# Tuning a nanobody against a rhodanese-like protein

The target is a rhodanese-like domain-containing protein from Paenibacillus, and the binder is a 126-residue nanobody.

Target sequence: MFIWMIILAAIFLSQLRNQWPVKGLQYISAIELRKMKNSTTLKIIDVRDASDFYEDHCTDAINIYVGRLPFVWSNHIRDGDTIVLLGTDHRSINKSARILNKKAGIKSIYAAFYQNINDPKINKRIICS

Starting nanobody: EVQLVESGGGLVQPGGSLRLSCAASGRTLSDYHMAWFRQAPGQEREFVAGIGWNGDRTLYADSVRGRFTNSRDNSKNTLYLQMNSLRAEDTAVYYCAALGSDYNLANLILGKPDYWGQGTLVTVSS

Predicted structure:
Amino acid sequence: MFIWMIILAAIFLSQLRNQWPVKGLQYISAIELRKMKNSTTLKIIDVRDASDFYEDHCTDAINIYVGRLPFVWSNHIRDGDTIVLLGTDHRSINKSARILNKKAGIKSIYAAFYQNINDPKINKRIICS
Amino acid sequence: EVQLVESGGGLVQPGGSLRLSCAASGRTLSDYHMAWFRQAPGQEREFVAGIGWNGDRTLYADSVRGRFTNSRDNSKNTLYLQMNSLRAEDTAVYYCAALGSDYNLANLILGKPDYWGQGTLVTVSS
């Protein structure tokens, strides 16, 4: 009984943490990301796993799976970079932003969905070209 | 709070130059990222140029890169936009804008400044 209660509590706490807003993380639309790309250099990080990235991705994005991000971020991110996270869901994006907050001290991060659940082809076309 | 007043607009021939000024009052510009936007008739307001609170970063829309120079003089509390090689498509009302320095400068590109000026008209016509 107690072990199941501990397991359920851990699952619940994990869900709460994953849904908490990330300070300094700003979700932007595909159109907003395009405007930013046209006006400044961005460090675009695709946090999906490597198999999804190799199947289809934006040419100017760097793939860093969220599980590797704590170990390799310093190879890719420099002070002053304007960082945009690309992912398919809030959970992976928020986790990536928390890792960058904690490990790199980065306080301002943008995010966009690589695939919009409602219209994935339009999102990809806008943000990748 | 901060009041922004643009000046320097007018009529100019294609290929000509203008310098816009934005005078700030009420607060010093040293705590603000600053930007220029423009709005052509029938169009949405678009980002033109941005400059960091300390002048260390400058951002430009692709359509004006290499032709326009954004600069600031905090001692005169004034923002400048030097516009060279003007084209007919540069015709618009130009707005000065300010964003608190604790926000990311890239928010200016997203059209999210805190304060706006009233605008100054620039017409590029032969």

The target's site combines a helical stretch (Glu32 and Lys35 to Ser39), strand residues such as Thr82 and Tyr110, and loop residues such as Thr40 and Ser108. Numbering runs sequentially along each chain rather than following an antibody scheme.

The starting nanobody relies mostly on CDR3, its third binding loop. Its Asn104, Ala106 and Asn107 gather around target Tyr110, while its Ile109 and Leu110 rest against the helix. Its Arg57, in CDR2, hydrogen-bonds to target Thr82, and its framework Arg65 to the backbone of target Asn38.

All structures and outcomes here are computed predictions, untested by experiment. Each variant mutates the current lead, meaning the best nanobody so far, and is compared with it.

## Variant 1

The predicted effect of Asn104→Tyr + Ala106→Pro on binding is negative. In the lead, binder Asn104 lies against target Ser108 and Tyr110, and binder Ala106 touches the same tyrosine. The mutations add bulk and restrict the backbone, but the variant cannot be placed reliably on the target, so neither can be singled out.

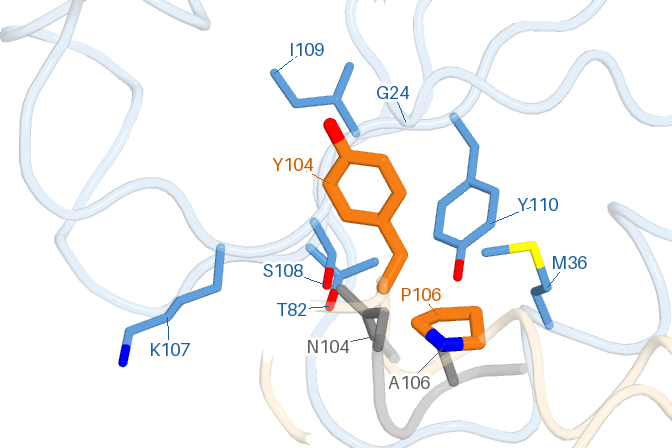
Asn104→Tyr + Ala106→Pro, with old side chains gray, new ones orange, and target residues including Thr82, Ser108 and Tyr110 blue. The close-ups each come from a single predicted structure, whose polar contacts are dashed; the text goes by what most predictions agree on, which may be fewer bonds.

## Variant 2

Swapping in Leu29→Phe + Asn104→Tyr is expected to leave the nanobody a weaker binder. Its Leu29, in CDR1, has no lasting contact with the target, so a larger ring there might act through the nanobody's own packing. No dependable complex emerges to separate that possibility from the change at binder position 104.

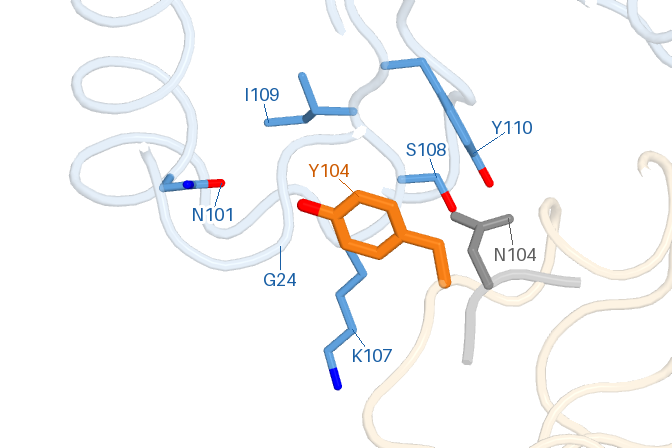
Asn104→Tyr near target Lys107, Ser108 and Tyr110.

## Variant 3

Were the binder to take on Ala106→Tyr + Leu110→Ile, the predicted result would be a loss of binding. Its small Ala106 sits against target Tyr110, and its Leu110 against target Glu32, Met36 and Tyr110. A large ring and a side chain branched nearer the backbone may fit these spaces less well, though the new contacts are uncertain.

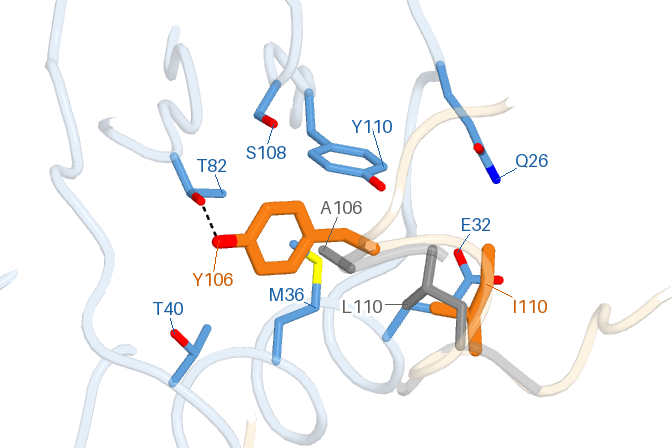
Ala106→Tyr + Leu110→Ile near target Glu32, Met36 and Tyr110.

## Variant 4

For Leu59→Ser + Ala106→Thr, the computed verdict is a loss. Binder Leu59, in CDR2, only grazes target Ser39 and Thr40, while binder Ala106 meets target Tyr110. Both mutations put a hydroxyl where there was only hydrocarbon, which can be costly without a hydrogen-bond partner. With no trustworthy pose, that remains conjecture, and the starting design stays the lead.

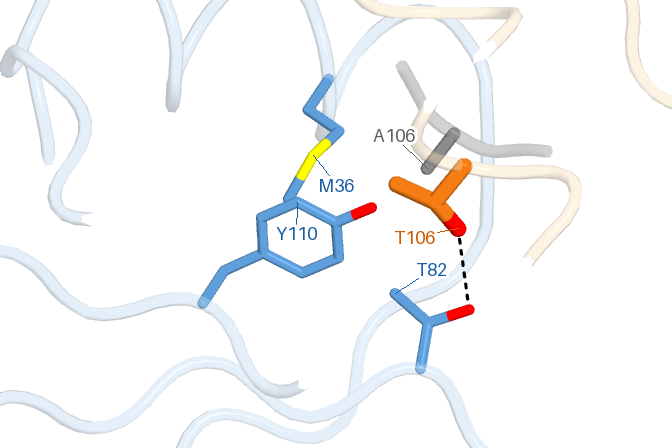
Ala106→Thr near target Met36, Thr82 and Tyr110.

## Variant 5

The binder with Gly100→Ser + Pro113→Ala is predicted to bind far more avidly than the current lead. Neither CDR3 position touches the target steadily, before or after, and binder Leu110 even loses its packing against target Tyr110, so these contacts do not explain the gain.

Glycine allows unusual backbone freedom and proline restricts it, so replacing them may help the loop settle into a suitable shape. Their contributions cannot be separated, and both mutations are carried forward.

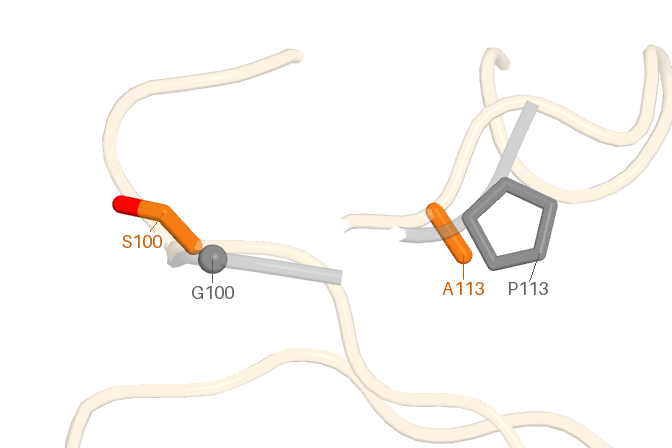
Gly100→Ser + Pro113→Ala, with no target residue near enough to be drawn.

## Variant 6

The Ser101→Lys + Asn104→Tyr variant is predicted to lose much of its affinity. In the new lead, binder Asn104 hydrogen-bonds to target Ser108 and nestles against it and Tyr110, while binder Ser101 has no regular partner. Losing the amide or adding a positive charge to CDR3 could be responsible, but the variant's placement is too uncertain to tell.

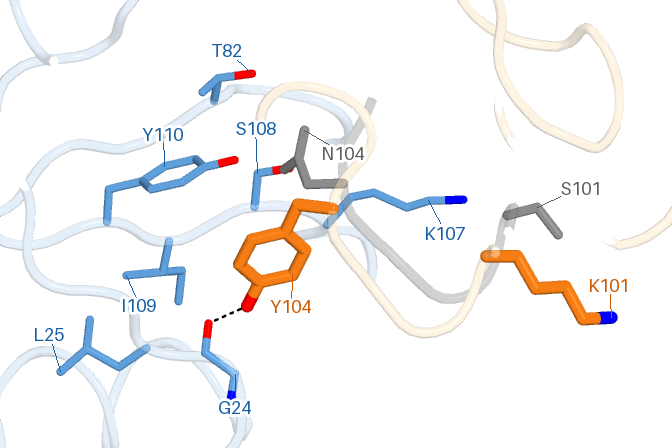
Ser101→Lys + Asn104→Tyr near target Lys107, Ser108 and Tyr110.

## Variant 7

The modelled effect of Asn107→Ile + Ile109→Arg on binding is strongly negative. Binder Asn107 hydrogen-bonds to target Gln26 and Tyr110, and binder Ile109 sits among target Lys35, Met36, Ser39 and Thr40. No convincing pose remains. Plausibly both replacements are mismatched: isoleucine's side chain cannot hydrogen-bond, and arginine brings positive charge close to a target lysine.

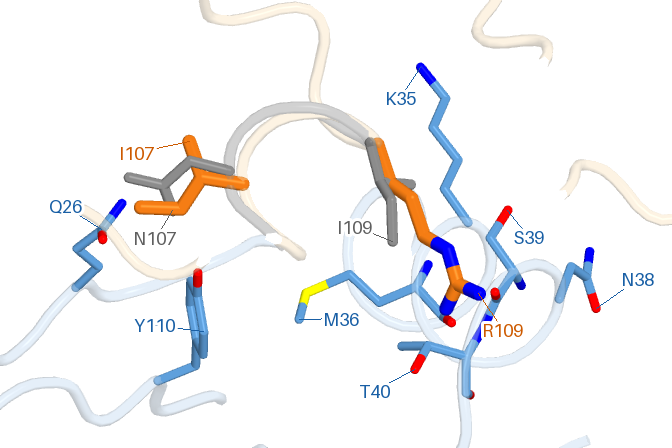
Asn107→Ile + Ile109→Arg laid onto the lead's pose, near target Gln26, Lys35, Met36 and Tyr110.

## Variant 8

Introducing Arg57→Lys + Asn104→Thr is expected to make a much weaker binder. The lead's Arg57 hydrogen-bonds to target Thr40 and Thr82, and its Asn104 to target Ser108. Lysine keeps the charge but lacks arginine's broad guanidinium group, and threonine has less reach than asparagine. Either might break those bonds, although the variant's geometry is unresolved.

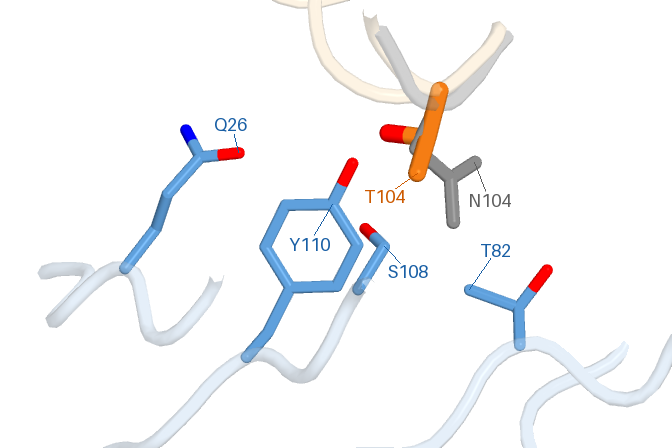
Asn104→Thr laid onto the lead's pose, near target Ser108 and Tyr110.

## Variant 9

Were the binder to adopt Ile109→Val + Leu110→Met, the result would be a large predicted loss of binding. Both original side chains press on target Met36, with binder Leu110 also reaching target Glu32. Valine is smaller and methionine more flexible, yet both are hydrophobic. The lack of a reliable complex suggests that shape matters on this helix as well as greasiness.

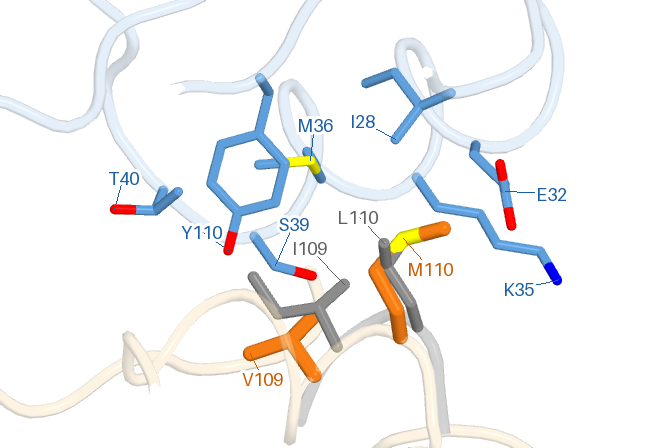
Ile109→Val + Leu110→Met overlaid on the lead's pose, near target Glu32, Lys35 and Met36.

## Variant 10

For Arg57→His + Ile109→Val, the computed verdict is a heavy loss. Histidine, shorter and mostly neutral, may fail to span target Thr40 and Thr82 as arginine does, while valine removes a carbon from the packing against the target helix. Neither idea can be checked, because the variant finds no clear position.

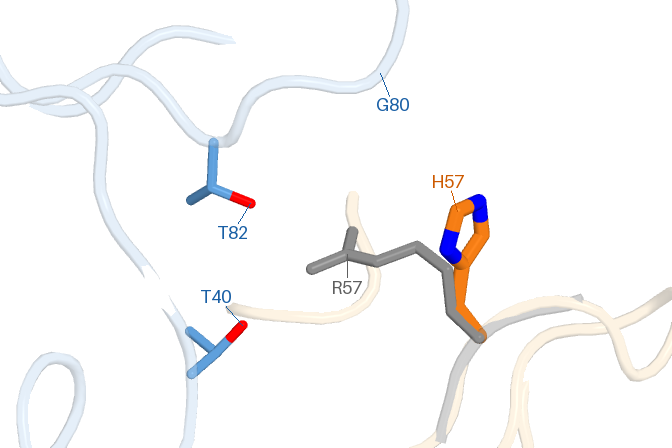
Arg57→His overlaid on the lead's pose, near target Thr40, Gly80 and Thr82.

## Variant 11

With Arg57→Glu + Leu105→Ile, the nanobody is expected to bind far less avidly than the current lead. Glutamate reverses the charge and cannot donate arginine's hydrogen bonds to target Thr40 and Thr82. That is a plausible cause, but the pose is doubtful, and binder Leu105, though without steady target contact, may help shape CDR3.

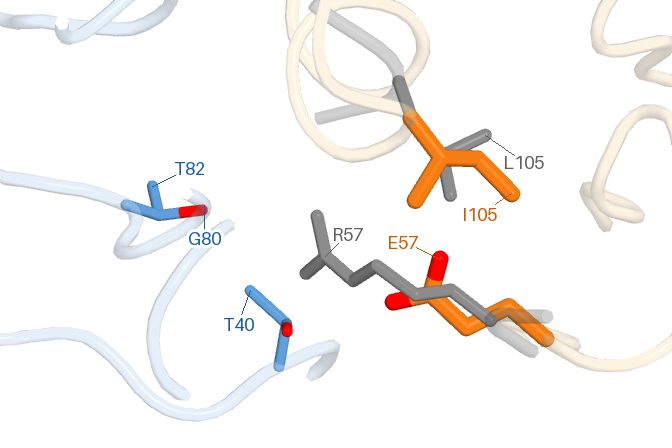
Arg57→Glu + Leu105→Ile with target Thr40, Gly80 and Thr82.

## Variant 12

The Arg57→Gln + Asn107→Leu variant is predicted to lose affinity sharply. It alters the binder's hydrogen-bond partners for target Thr40 and Thr82 and for target Gln26 and Tyr110 at once. Glutamine is shorter than arginine and uncharged, and leucine is nonpolar, so weakened polar anchoring may be why no credible pose appears.

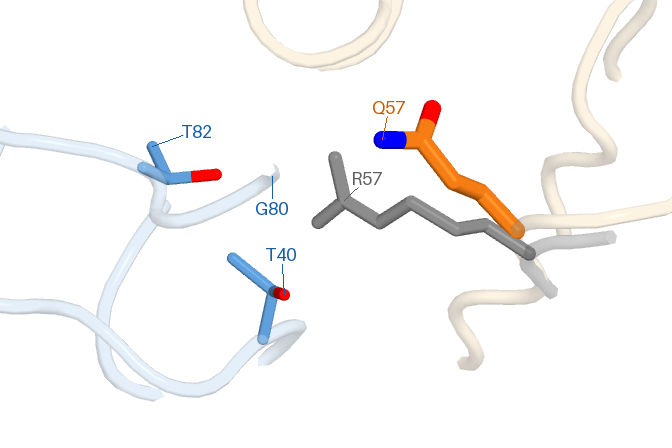
Arg57→Gln laid onto the lead's pose, near target Thr40, Gly80 and Thr82.

## Variant 13

The computed effect of Ile109→Ser + Leu110→Phe on binding is strongly negative. The lead's aliphatic pair covers the target helix around Met36. Serine gives up most of isoleucine's packing surface, and phenylalanine's rigid ring may not fit where leucine does. The new contacts cannot be established.

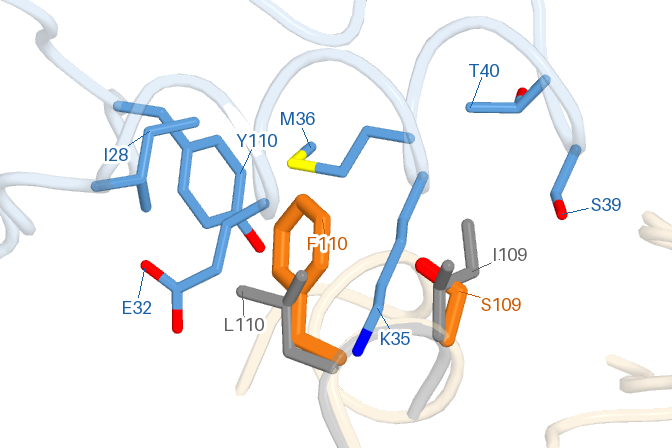
Ile109→Ser + Leu110→Phe overlaid on the lead's pose, near target Glu32, Met36 and Ser39.

## Variant 14

Swapping in Tyr103→Gly + Ala106→Pro is predicted to give a stronger binder. Where binder Ala106 touches only target Tyr110, proline also reaches target Thr82. Binder position 103 has no steady contact either way, and binder Asn104 stops packing against target Ser108 and Tyr110 while keeping its hydrogen bond to the serine.

Proline's ring may fill the space better, with glycine letting the loop adjust. The same proline appears in unsuccessful variant 1, so the surrounding sequence seems to matter. Both mutations join the lead.

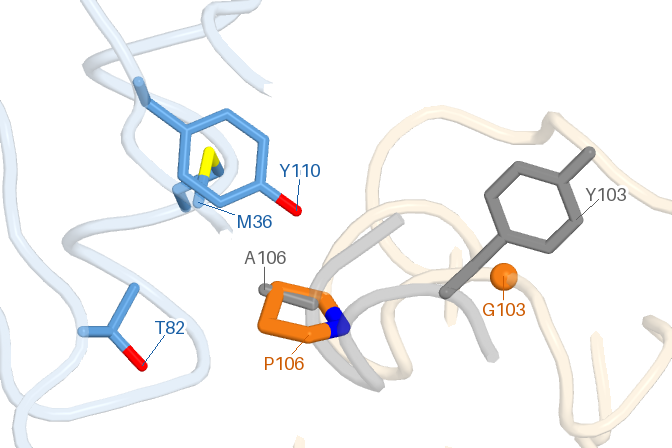
Tyr103→Gly + Ala106→Pro with target Met36, Thr82 and Tyr110.

## Variant 15

Were the binder to take on Asn104→Tyr + Asn107→His, a large loss of binding would be expected. The lead's Asn104 hydrogen-bonds to target Ser108, and its Asn107 to target Gln26 and Tyr110, also leaning on that tyrosine. Histidine's bulkier ring may not reproduce this arrangement, though the variant yields no dependable structure of the complex.

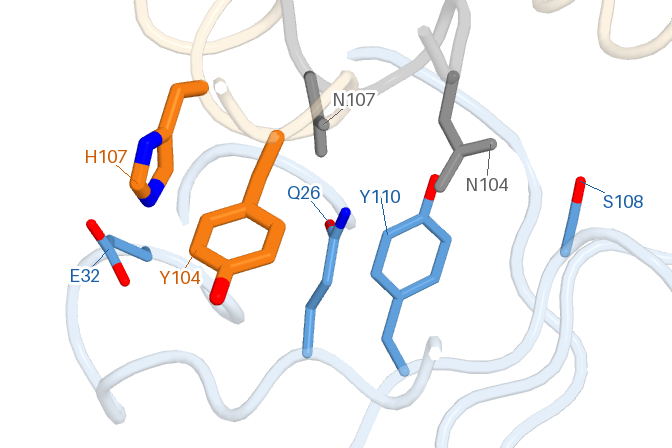
Asn104→Tyr + Asn107→His near target Gln26, Ser108 and Tyr110.

## Variant 16

For Asn104→Tyr + Asn107→Asp, the computed verdict is a gain. Binder Tyr104 trades the hydrogen bond to target Ser108 for packing against Ser108 and Tyr110. Binder Asp107 keeps the hydrogen bonds to target Gln26 and Tyr110, and a backbone hydrogen bond replaces its packing on the tyrosine. Binder Lys112 also gains a hydrogen bond to target Gln26.

Only binder position 107 differs from variant 15, so aspartate is clearly preferred to histidine here, probably because it preserves asparagine's size and accepts hydrogen bonds well. Whether the new tyrosine helps by itself is untested. Both mutations are kept.

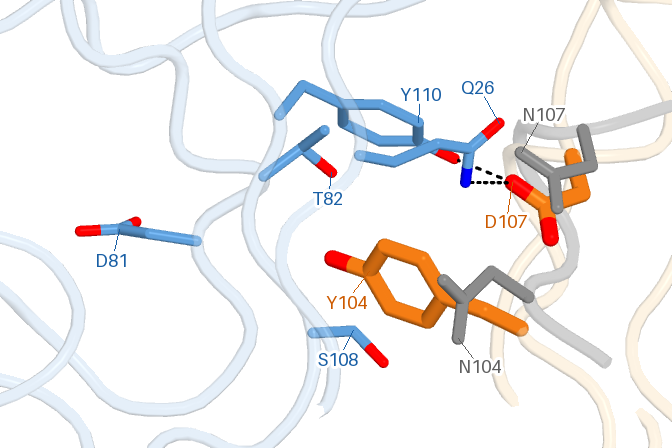
Asn104→Tyr + Asn107→Asp near target Gln26, Ser108 and Tyr110.

## What the predictions favor

Variant 16 is the best design overall and is predicted to bind far better than the start, with a confidently modelled interface. It carries Gly100→Ser + Tyr103→Gly + Asn104→Tyr + Ala106→Pro + Asn107→Asp + Pro113→Ala.

Final nanobody: EVQLVESGGGLVQPGGSLRLSCAASGRTLSDYHMAWFRQAPGQEREFVAGIGWNGDRTLYADSVRGRFTNSRDNSKNTLYLQMNSLRAEDTAVYYCAALSSDGYLPDLILGKADYWGQGTLVTVSS

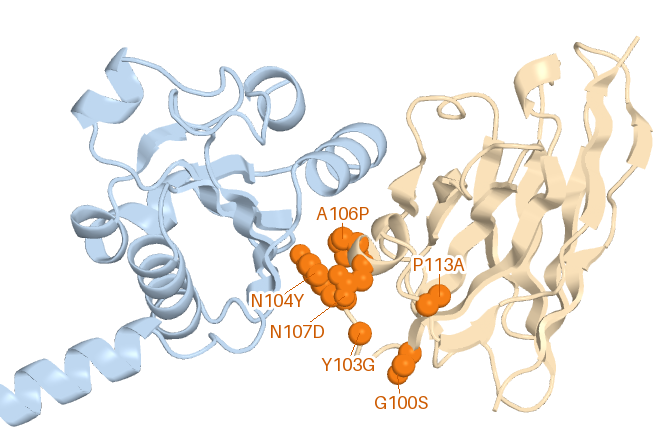
The whole final complex, with the target pale blue, the binder pale orange and side chains that differ from the start as orange spheres.

Against the target helix around Met36, the predictions favor the binder's branched hydrophobic Ile109 and Leu110. For target Thr40 and Thr82, they favor a long hydrogen-bond donor, binder Arg57. Every variant altering these positions fares worse, even with conservative replacements, though each carries a second mutation. The binder's framework Phe47 and Asp62 lend support at target Ser39 and Asn38, respectively.

Around target Tyr110 and Gln26, the favored binder has a compact nonpolar residue at 106 and a short hydrogen-bond acceptor at 107, with its Lys112 also bonding to the glutamine. Variants with tyrosine or threonine at 106, or isoleucine, leucine or histidine at 107, are disfavored, and tyrosine at 104 succeeds only alongside Asp107. Away from the contacts, the predictions favor the binder pair Ser100 and Ala113, which suggests that this target is sensitive to the shape of CDR3 as well as to the side chains touching it.